# Mutations in an antibody Fv against a DUF6471 domain-containing protein

The target, a DUF6471 domain-containing protein from Betaproteobacteria: MNRSPSKSVLLPQSYEAWELTAKELIETEMMRRNIRYKELSRMLEKVGIEESPGQINRKVNRKRFSAAFLLACLVAMGAKTISLE

The starting Fv: VH: QVQLVQSGAEVKKPGSSVKVSCKASGGIFTDFDYHWVRQAPGQGLEWMGEIDPDDGITDYNQRFKGRVTITADESTSTAYMELSSLRSEDTAVYYCARAGDEDSPYPFAIWGQGTLVTVSS VL: DIVMTQTPLSLSVTPGQPASISCRSSQSLTFMTGTIYLHWYLQKPGQSPQLLIYEGSNRFSGVPDRFSGSGSGTDFTLKISRVEAEDVGVYYCMQNLLRSPTFGQGTKLEIK

Here is the predicted structure of the unmutated complex.
């Protein structure tokens, strides 16, 4: 009667899927706060990071950014916690 | 207006190389990635790779790794794709493409006119 | 690579009638945020491809509202509510979920 439990759709199963997860953490905060890359660029300047909106958009969408960049983006937007659900 | 204007058609012999240019106008060149997509006669579209002209970082379709080199020249707002060791199956129209603006969530909103490369003996 | 399969490969439609094109992916193109990494392009005869629909259902600038996209997961549909002569060409779905974008093989739309 019992089948194997289905895999959780919330758990990435590859390195590339974890890269996508990191991208979507940034974009979730942007959507929640109605922030586009132009605004994020200005916010990052305030924490000492000079990157144009296009540079940020490309880095995020390439999904291969540093943990420091991830933290800076989240903090610059005012995030105090991260949900990994 | 935003435009991508490519170099003209080329006829090449097997074993040689071709370098196609893609000149961008209407915007800040370094604000966008530039992609290359090809289309063999009567066939579909195949992504070849991309470049970020701001930092020179490239990404290539593994199918082409080793034969494709993508570069960018900020001073002329031009991206280049070079394909080496040409074979007859490399006969195709080669397109460059980029996103519509720096906030776009999608690539390939703006396309060049295409460059026919014919490889024949 | 994520394989994109389009059906039908060819479609002949009487002007004013609806058309529907299906695209199936080898893995889900919807992820944690609900973002859909699926886009639709039209290549008219003798022209470069042009973007029609991005992220599953959003019409690109200047695209008539007779075009609509739907679907999620692995199954996606492009619909044209009333086909016009200017709609002839080859339609491609494309995914950009992971590092290598891939296209469907194309669906040729003709007027009967």
């Amino acid at each position: 009667m019992n089948r194997s439990p289905s895999k959780s759709v919330l758990l990435p199963q590859s390195y590339e899927a974890w890269e996508l997860t990191a991208k979507e953490l940034i974009e979730t905060e942007m959507m929640r706060r109605n922030i586009r890359y132009k605004e994020l660029s200005r916010m990052l300047e305030k924490v000492g990071i000079e990157e144009s909106p296009g540079q940020i958009n490309r880095k995020v969408n390439r999904k291969r950014f540093s943990a420091a960049f991830l933290l800076a983006c989240l903090v610059a937007m005012g995030a105090k916690t991260i949900s990994l659900e | 207006q935003v435009q991508l204007v490519q170099s003209g058609a080329e006829v090449k012999k097997p074993g040689s190389s071709v370098k196609v240019s893609c000149k961008a106008s209407g915007g800040i060149f370094t604000d966008f990635d530039y992609h290359w997509v090809r289309q063999a006669p009567g066939q579909g579209l195949e992504w070849m790779g991309e470049i970020d002209p701001d930092d020179g970082i490239t990404d290539y379709n593994q199918r082409f790794k080793g034969r494709v080199t993508i570069t960018a020249d900020e001073s002329t707002s031009t991206a280049y794709m070079e394909l080496s060791s040409l074979r007859s199956e490399d006969t195709a129209v080669y397109y460059c493409a980029r996103a519509g603006d720096e906030d776009s969530p999608y690539p390939f909103a703006i396309w060049g006119q295409g460059t026919l490369v014919t490889v024949s003996s | 690579d994520i394989v994109m399969t389009q059906t039908p490969l060819s479609l002949s439609v009487t002007p004013g009638q609806p058309a529907s094109i299906s695209c199936r992916s080898s893995q889900s193109l919807t992820f944690m945020t609900g973002t859909i990494y699926l886009h639709w392009y039209l290549q008219k005869p003798g022209q470069s491809p042009q973007l029609l629909i991005y992220e599953g259902s959003n019409r690109f600038s200047g695209v008539p509202d007779r075009f609509s996209g739907s679907g999620s997961g692995t199954d996606f549909t492009l619909k044209i509510s009333r086909v016009e002569a200017e709609d002839v060409g080859v339609y491609y779905c494309m995914q950009n979920l992971l590092r290598s974008p891939t296209f469907g093989q194309g669906t040729k739309l003709e007027i009967k």

The site is largely helical. The heavy chain sets acidic residues against target R36, R58 and R62, while the light chain covers target L20, T21 and E24. Numbering is sequential along each chain, without an antibody scheme. All structures and effects on binding are computed rather than measured, and may be mistaken.

## Heavy D33→L and D55→E

Heavy D33 forms a salt bridge with target R58, and heavy D55 with target R62. Once both mutations are introduced, the predicted interaction strengthens greatly, and this mutant becomes the working design. Heavy L33 lies against both arginines, and heavy E55 keeps its bridge. Leucine may suit the arginines' hydrocarbon stems, although neither mutation is tested alone.

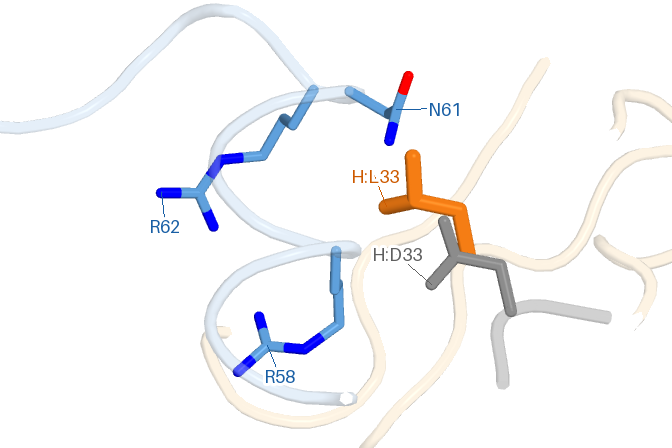
Heavy D33→L beside target R58, N61 and R62, with the old side chain gray, the new one orange and target residues blue. Each close-up shows one of several predicted models, with close polar atoms joined by dashes; the description keeps to bonds found in a majority of the models.

## Heavy S104→R and light T33→I

Heavy S104 hydrogen-bonds to target R36 and N57; light T33 bonds to target E24 and touches M31. Under these mutations, the modelled interface becomes neither clearly stronger nor weaker, and the working design stands. The arginine meets a like charge at target R36, while the isoleucine trades a side-chain hydrogen bond for contact with target E27. Gains and losses may cancel.

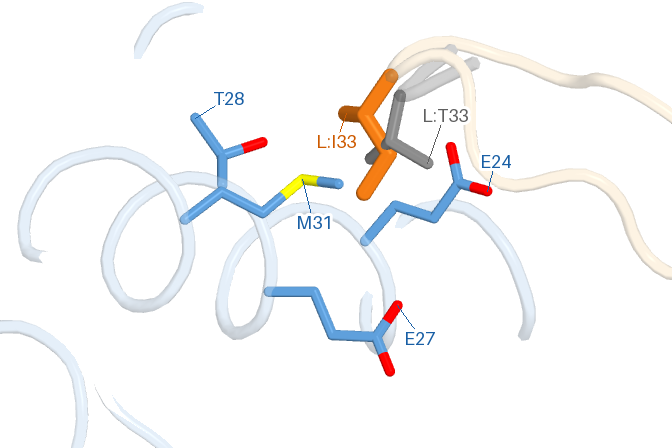
Light T33→I with target E24, E27, T28 and M31.

## Heavy T30→F and D31→T

The heavy T30 backbone bonds to target R58, and heavy D31 bonds to target S52 and touches G54. This mutant's affinity is estimated to be lower than the working design's, so it is dropped. The backbone bond survives, but the bond to target S52 disappears, a possible cause.

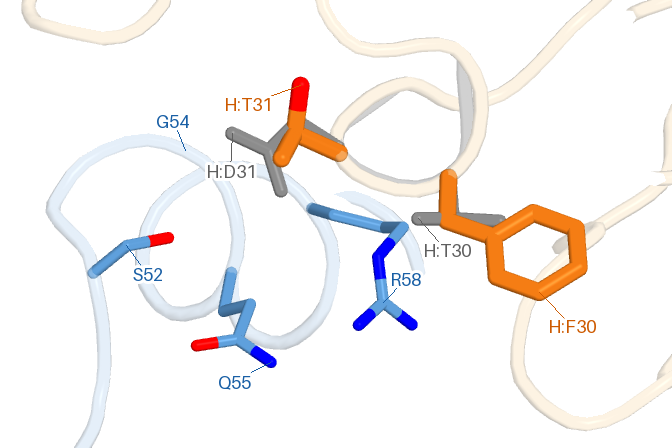
Heavy T30→F and D31→T with target S52, G54, Q55 and R58.

## Light N96→H and L97→V

Light N96 grazes target K63, and light L97 rests on target L20. With these mutations, the Fv likely ranks below the working design as a binder, and neither is kept. Histidine remains peripheral, while the shorter valine scarcely reaches target L20, suggesting a cost in hydrophobic packing.

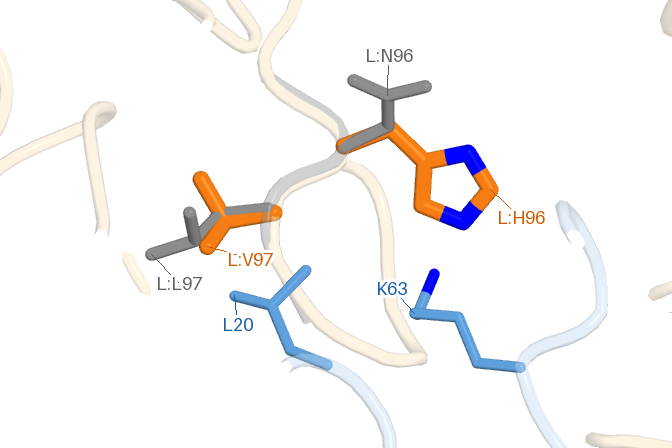
Light N96→H and L97→V with target L20 and K63.

## Heavy E55→Q and D103→M

Heavy E55 pairs with target R62. Heavy D103 pairs with target R36 and bonds to the backbone of target Y37 and K38. Should these mutations be adopted, the target is expected to be held far more weakly, so both are discarded. Glutamine offers target R62 only a hydrogen bond, and methionine merely lies against target K38. Losing both salt bridges and the backbone bonds probably accounts for the decline.

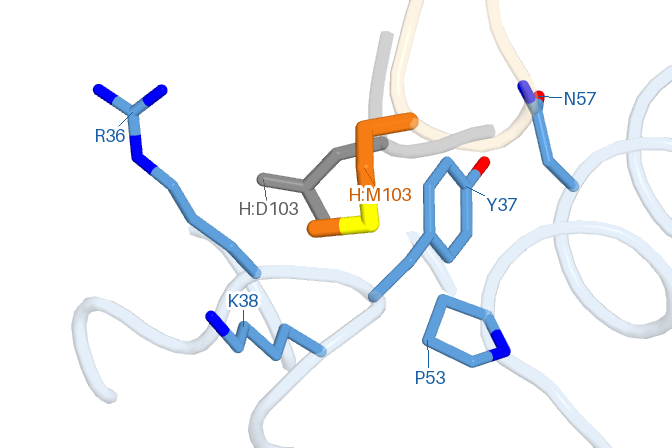
Heavy D103→M with target R36, Y37 and K38.

## Heavy L33→Y and D101→K

Heavy L33 contacts target R58 and R62, and the heavy D101 backbone bonds to target N57. Once these mutations are made, the computed interaction weakens sharply, and the working design is retained. The mutant cannot be placed reliably on the target, so its contacts are unknown. Crowding by tyrosine and repulsion of lysine by the basic surface are both plausible.

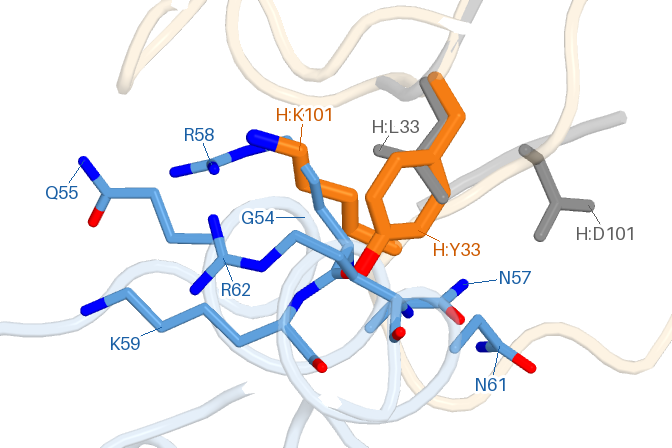
Heavy L33→Y and D101→K, overlaid on the working design's pose, with target N57, R58, N61 and R62.

## Heavy G100→L and Y106→D

Neither of these CDR-H3 residues touches the target consistently. Under the two mutations, the interface is predicted to become stronger, and this mutant is the new working design. The replacements also lack steady contact. Elsewhere, heavy L33 reaches target N61, while heavy D101 and S104 lose bonds to target N57 and R36, respectively. These contacts do not readily explain the gain; loop shape or added negative charge may contribute.

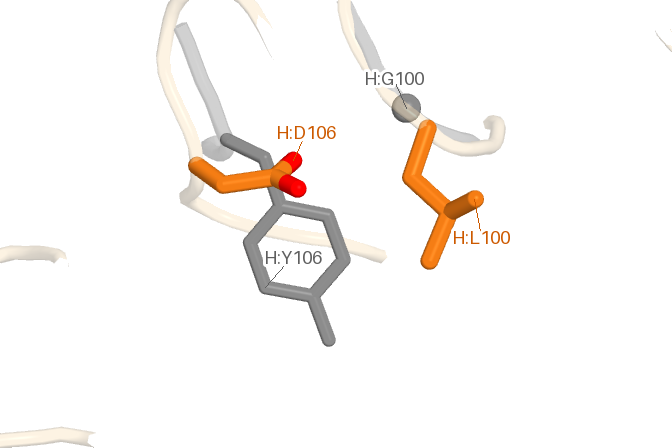
Heavy G100→L and Y106→D, with no target residue near enough to draw.

## Heavy T30→W and D54→Q

Both residues engage target R58, heavy T30 through its backbone and heavy D54 through a salt bridge. The mutant's estimated affinity falls below the working design's, and it is set aside. Tryptophan preserves the backbone bond, but glutamine reduces the bridge to a hydrogen bond, which may hold the arginine less well.

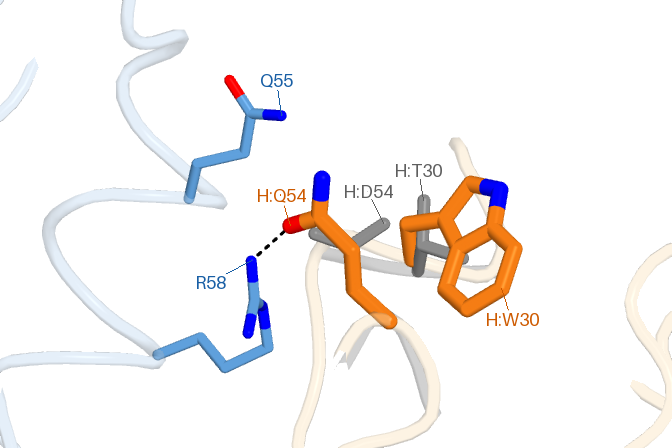
Heavy T30→W and D54→Q with target Q55 and R58.

## Heavy D31→G and E102→D

Heavy D31 touches target G54; heavy E102 touches target P53 and bonds through its backbone to target N57. With both shortened, the Fv is predicted to rank below the working design, which stays. Heavy D102 keeps its contacts, but glycine hardly meets the target and heavy T30 loses its bond to target R58. A looser CDR-H1 could be responsible.

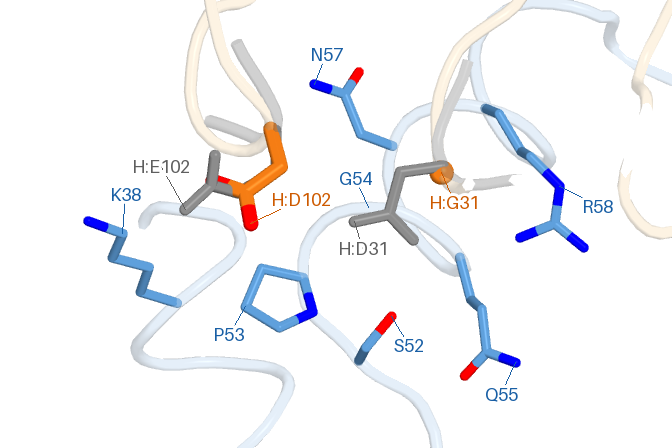
Heavy D31→G and E102→D with target P53, G54, N57 and R58.

## Heavy T30→E and D103→W

The heavy T30 backbone bonds to target R58, and heavy D103 to the backbone of target Y37 and K38. Should this pair be adopted, the predicted hold on the target is much weaker, so it is rejected. Glutamate retains the first bond, whereas tryptophan only brushes target Y37 and N57. A bulky ring apparently cannot replace the aspartate's polar anchoring.

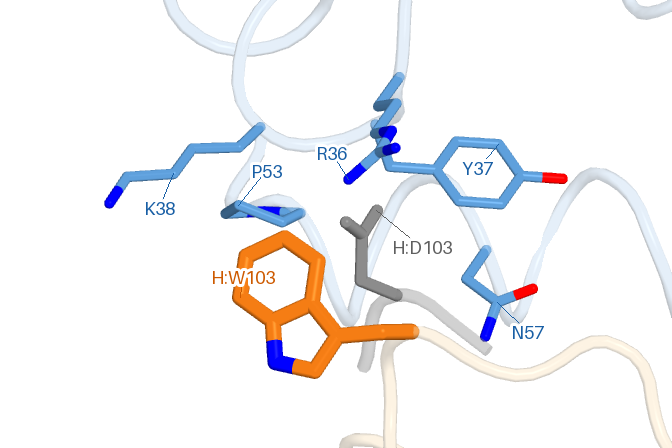
Heavy D103→W with target R36, Y37, K38 and N57.

## Heavy F32→Y and L33→A

Heavy F32 skims target R58, while heavy L33 sits against target R58, N61 and R62. Once the mutations are introduced, the modelled interaction weakens, and neither is carried forward. Tyrosine stays marginal, alanine gives up nearly all the leucine's packing, and heavy D54 loses its bridge to target R58. Alanine is probably too small here.

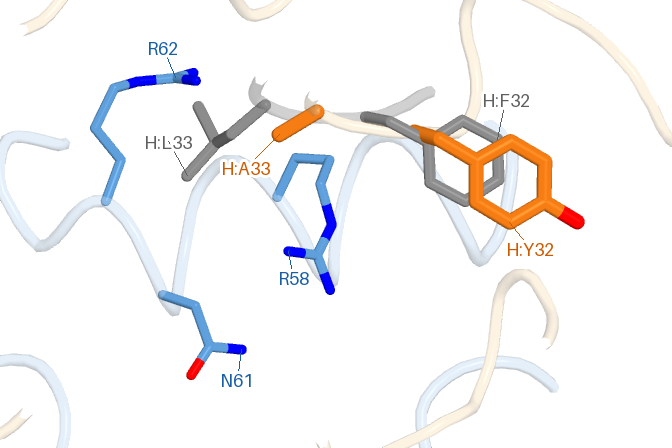
Heavy F32→Y and L33→A with target R58, N61 and R62.

## Heavy L33→D and light R99→T

Heavy L33 covers target R58, N61 and R62. Light R99 pairs with target E19 and touches target E16 and R64. Under these mutations, the computed interface becomes far weaker, and the working design stands. The restored aspartate bridges to target R58 and R62, but heavy D54 loses its own bridge, and threonine only hydrogen-bonds to target E16. The new charge pairs seemingly cannot repay the lost packing and bridges.

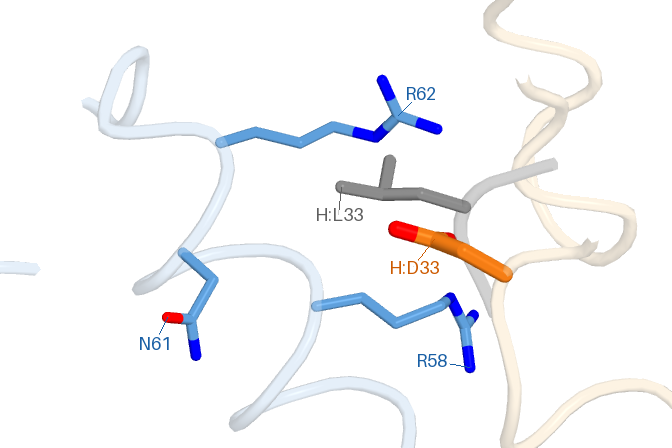
Heavy L33→D with target R58, N61 and R62.

## Heavy F32→E and E55→Q

Heavy F32 makes marginal contact with target R58, and heavy E55 bridges to target R62. This mutant's affinity is estimated to be far lower than the working design's, so it is dropped. Heavy E32 stays marginal, heavy Q55 disengages, and heavy D52 also releases target R62. Losing both acidic partners of that arginine is a likely cause.

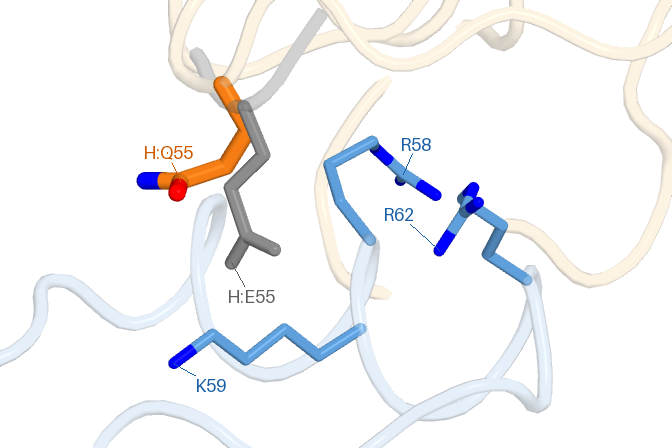
Heavy E55→Q with target R58, K59 and R62.

## Heavy D31→T and light Y37→F

Heavy D31 touches target G54. Light Y37 lies against target L20, K23 and E24, hydrogen-bonding to the glutamate. With these mutations, the Fv is expected to rank far below the working design, and neither is kept. Threonine gains a backbone bond to target R58, but phenylalanine loses the bond to target E24 and contact with K23. The missing hydroxyl may matter, though heavy D31→T also appears in an earlier unfavorable mutant.

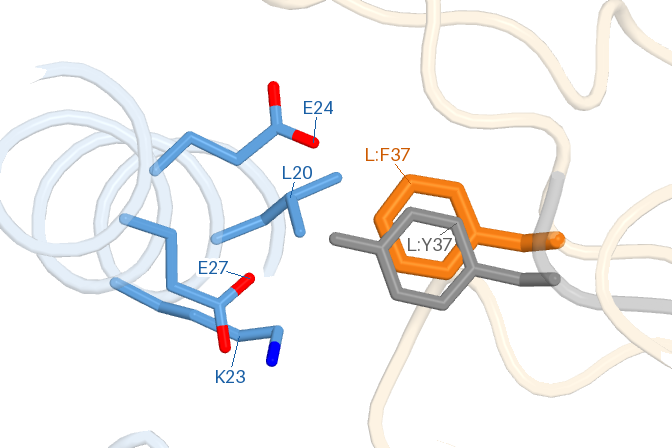
Light Y37→F with target L20, K23, E24 and E27.

## Heavy D103→F and light R99→T

Heavy D103 bonds to the backbone of target Y37 and K38, and light R99 bridges to target E19. Should both mutations be adopted, the target is predicted to be held more weakly, so they are discarded. Phenylalanine rests on target P53 and threonine on target E16, contacts that probably do not make up for the lost polar bonds.

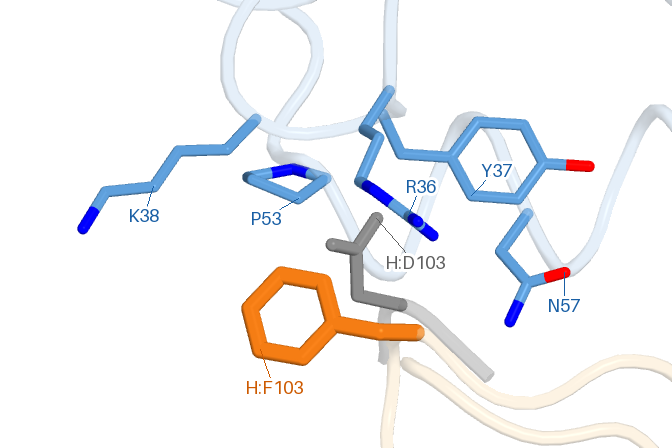
Heavy D103→F with target R36, Y37, K38 and P53.

## The resulting design and the target's preferences

The best design carries heavy D33→L, D55→E, G100→L and Y106→D. It is predicted to bind far better than the starting Fv, with moderate confidence in the modelled interface.

Its sequence: VH: QVQLVQSGAEVKKPGSSVKVSCKASGGIFTDFLYHWVRQAPGQGLEWMGEIDPDEGITDYNQRFKGRVTITADESTSTAYMELSSLRSEDTAVYYCARALDEDSPDPFAIWGQGTLVTVSS VL: DIVMTQTPLSLSVTPGQPASISCRSSQSLTFMTGTIYLHWYLQKPGQSPQLLIYEGSNRFSGVPDRFSGSGSGTDFTLKISRVEAEDVGVYYCMQNLLRSPTFGQGTKLEIK

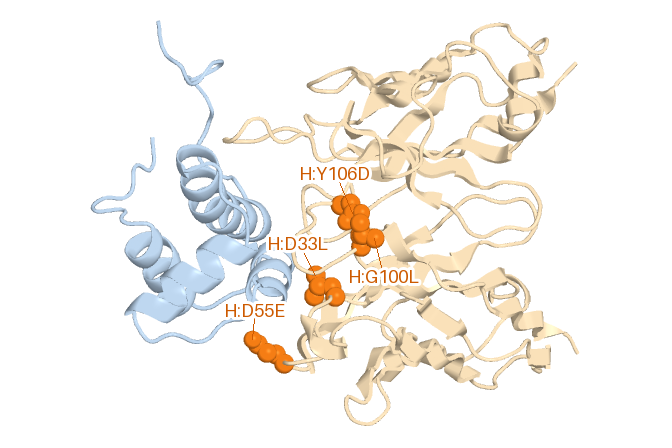
The final complex, with the target pale blue, the binder pale orange and side chains that differ from the start as orange spheres.

Because mutations come in pairs, preferences at single positions are inferences. Around target R58 and R62, the predictions favor a medium-sized hydrophobic residue, heavy L33, alongside the acids heavy D52, D54 and E55. They also favor a small hydrogen-bond acceptor, heavy D103, against the backbone of target Y37 and K38, and the heavy L100 and D106 pair despite its lack of steady contact. The favored light chain places L97 on target L20, the Y37 hydroxyl on target E24, and R99 beside target E19.

The predictions argue against neutralizing heavy positions 54 or 55, placing large hydrophobic residues at heavy 103, trimming those light-chain side chains, or making heavy 33 tiny, aromatic or acidic.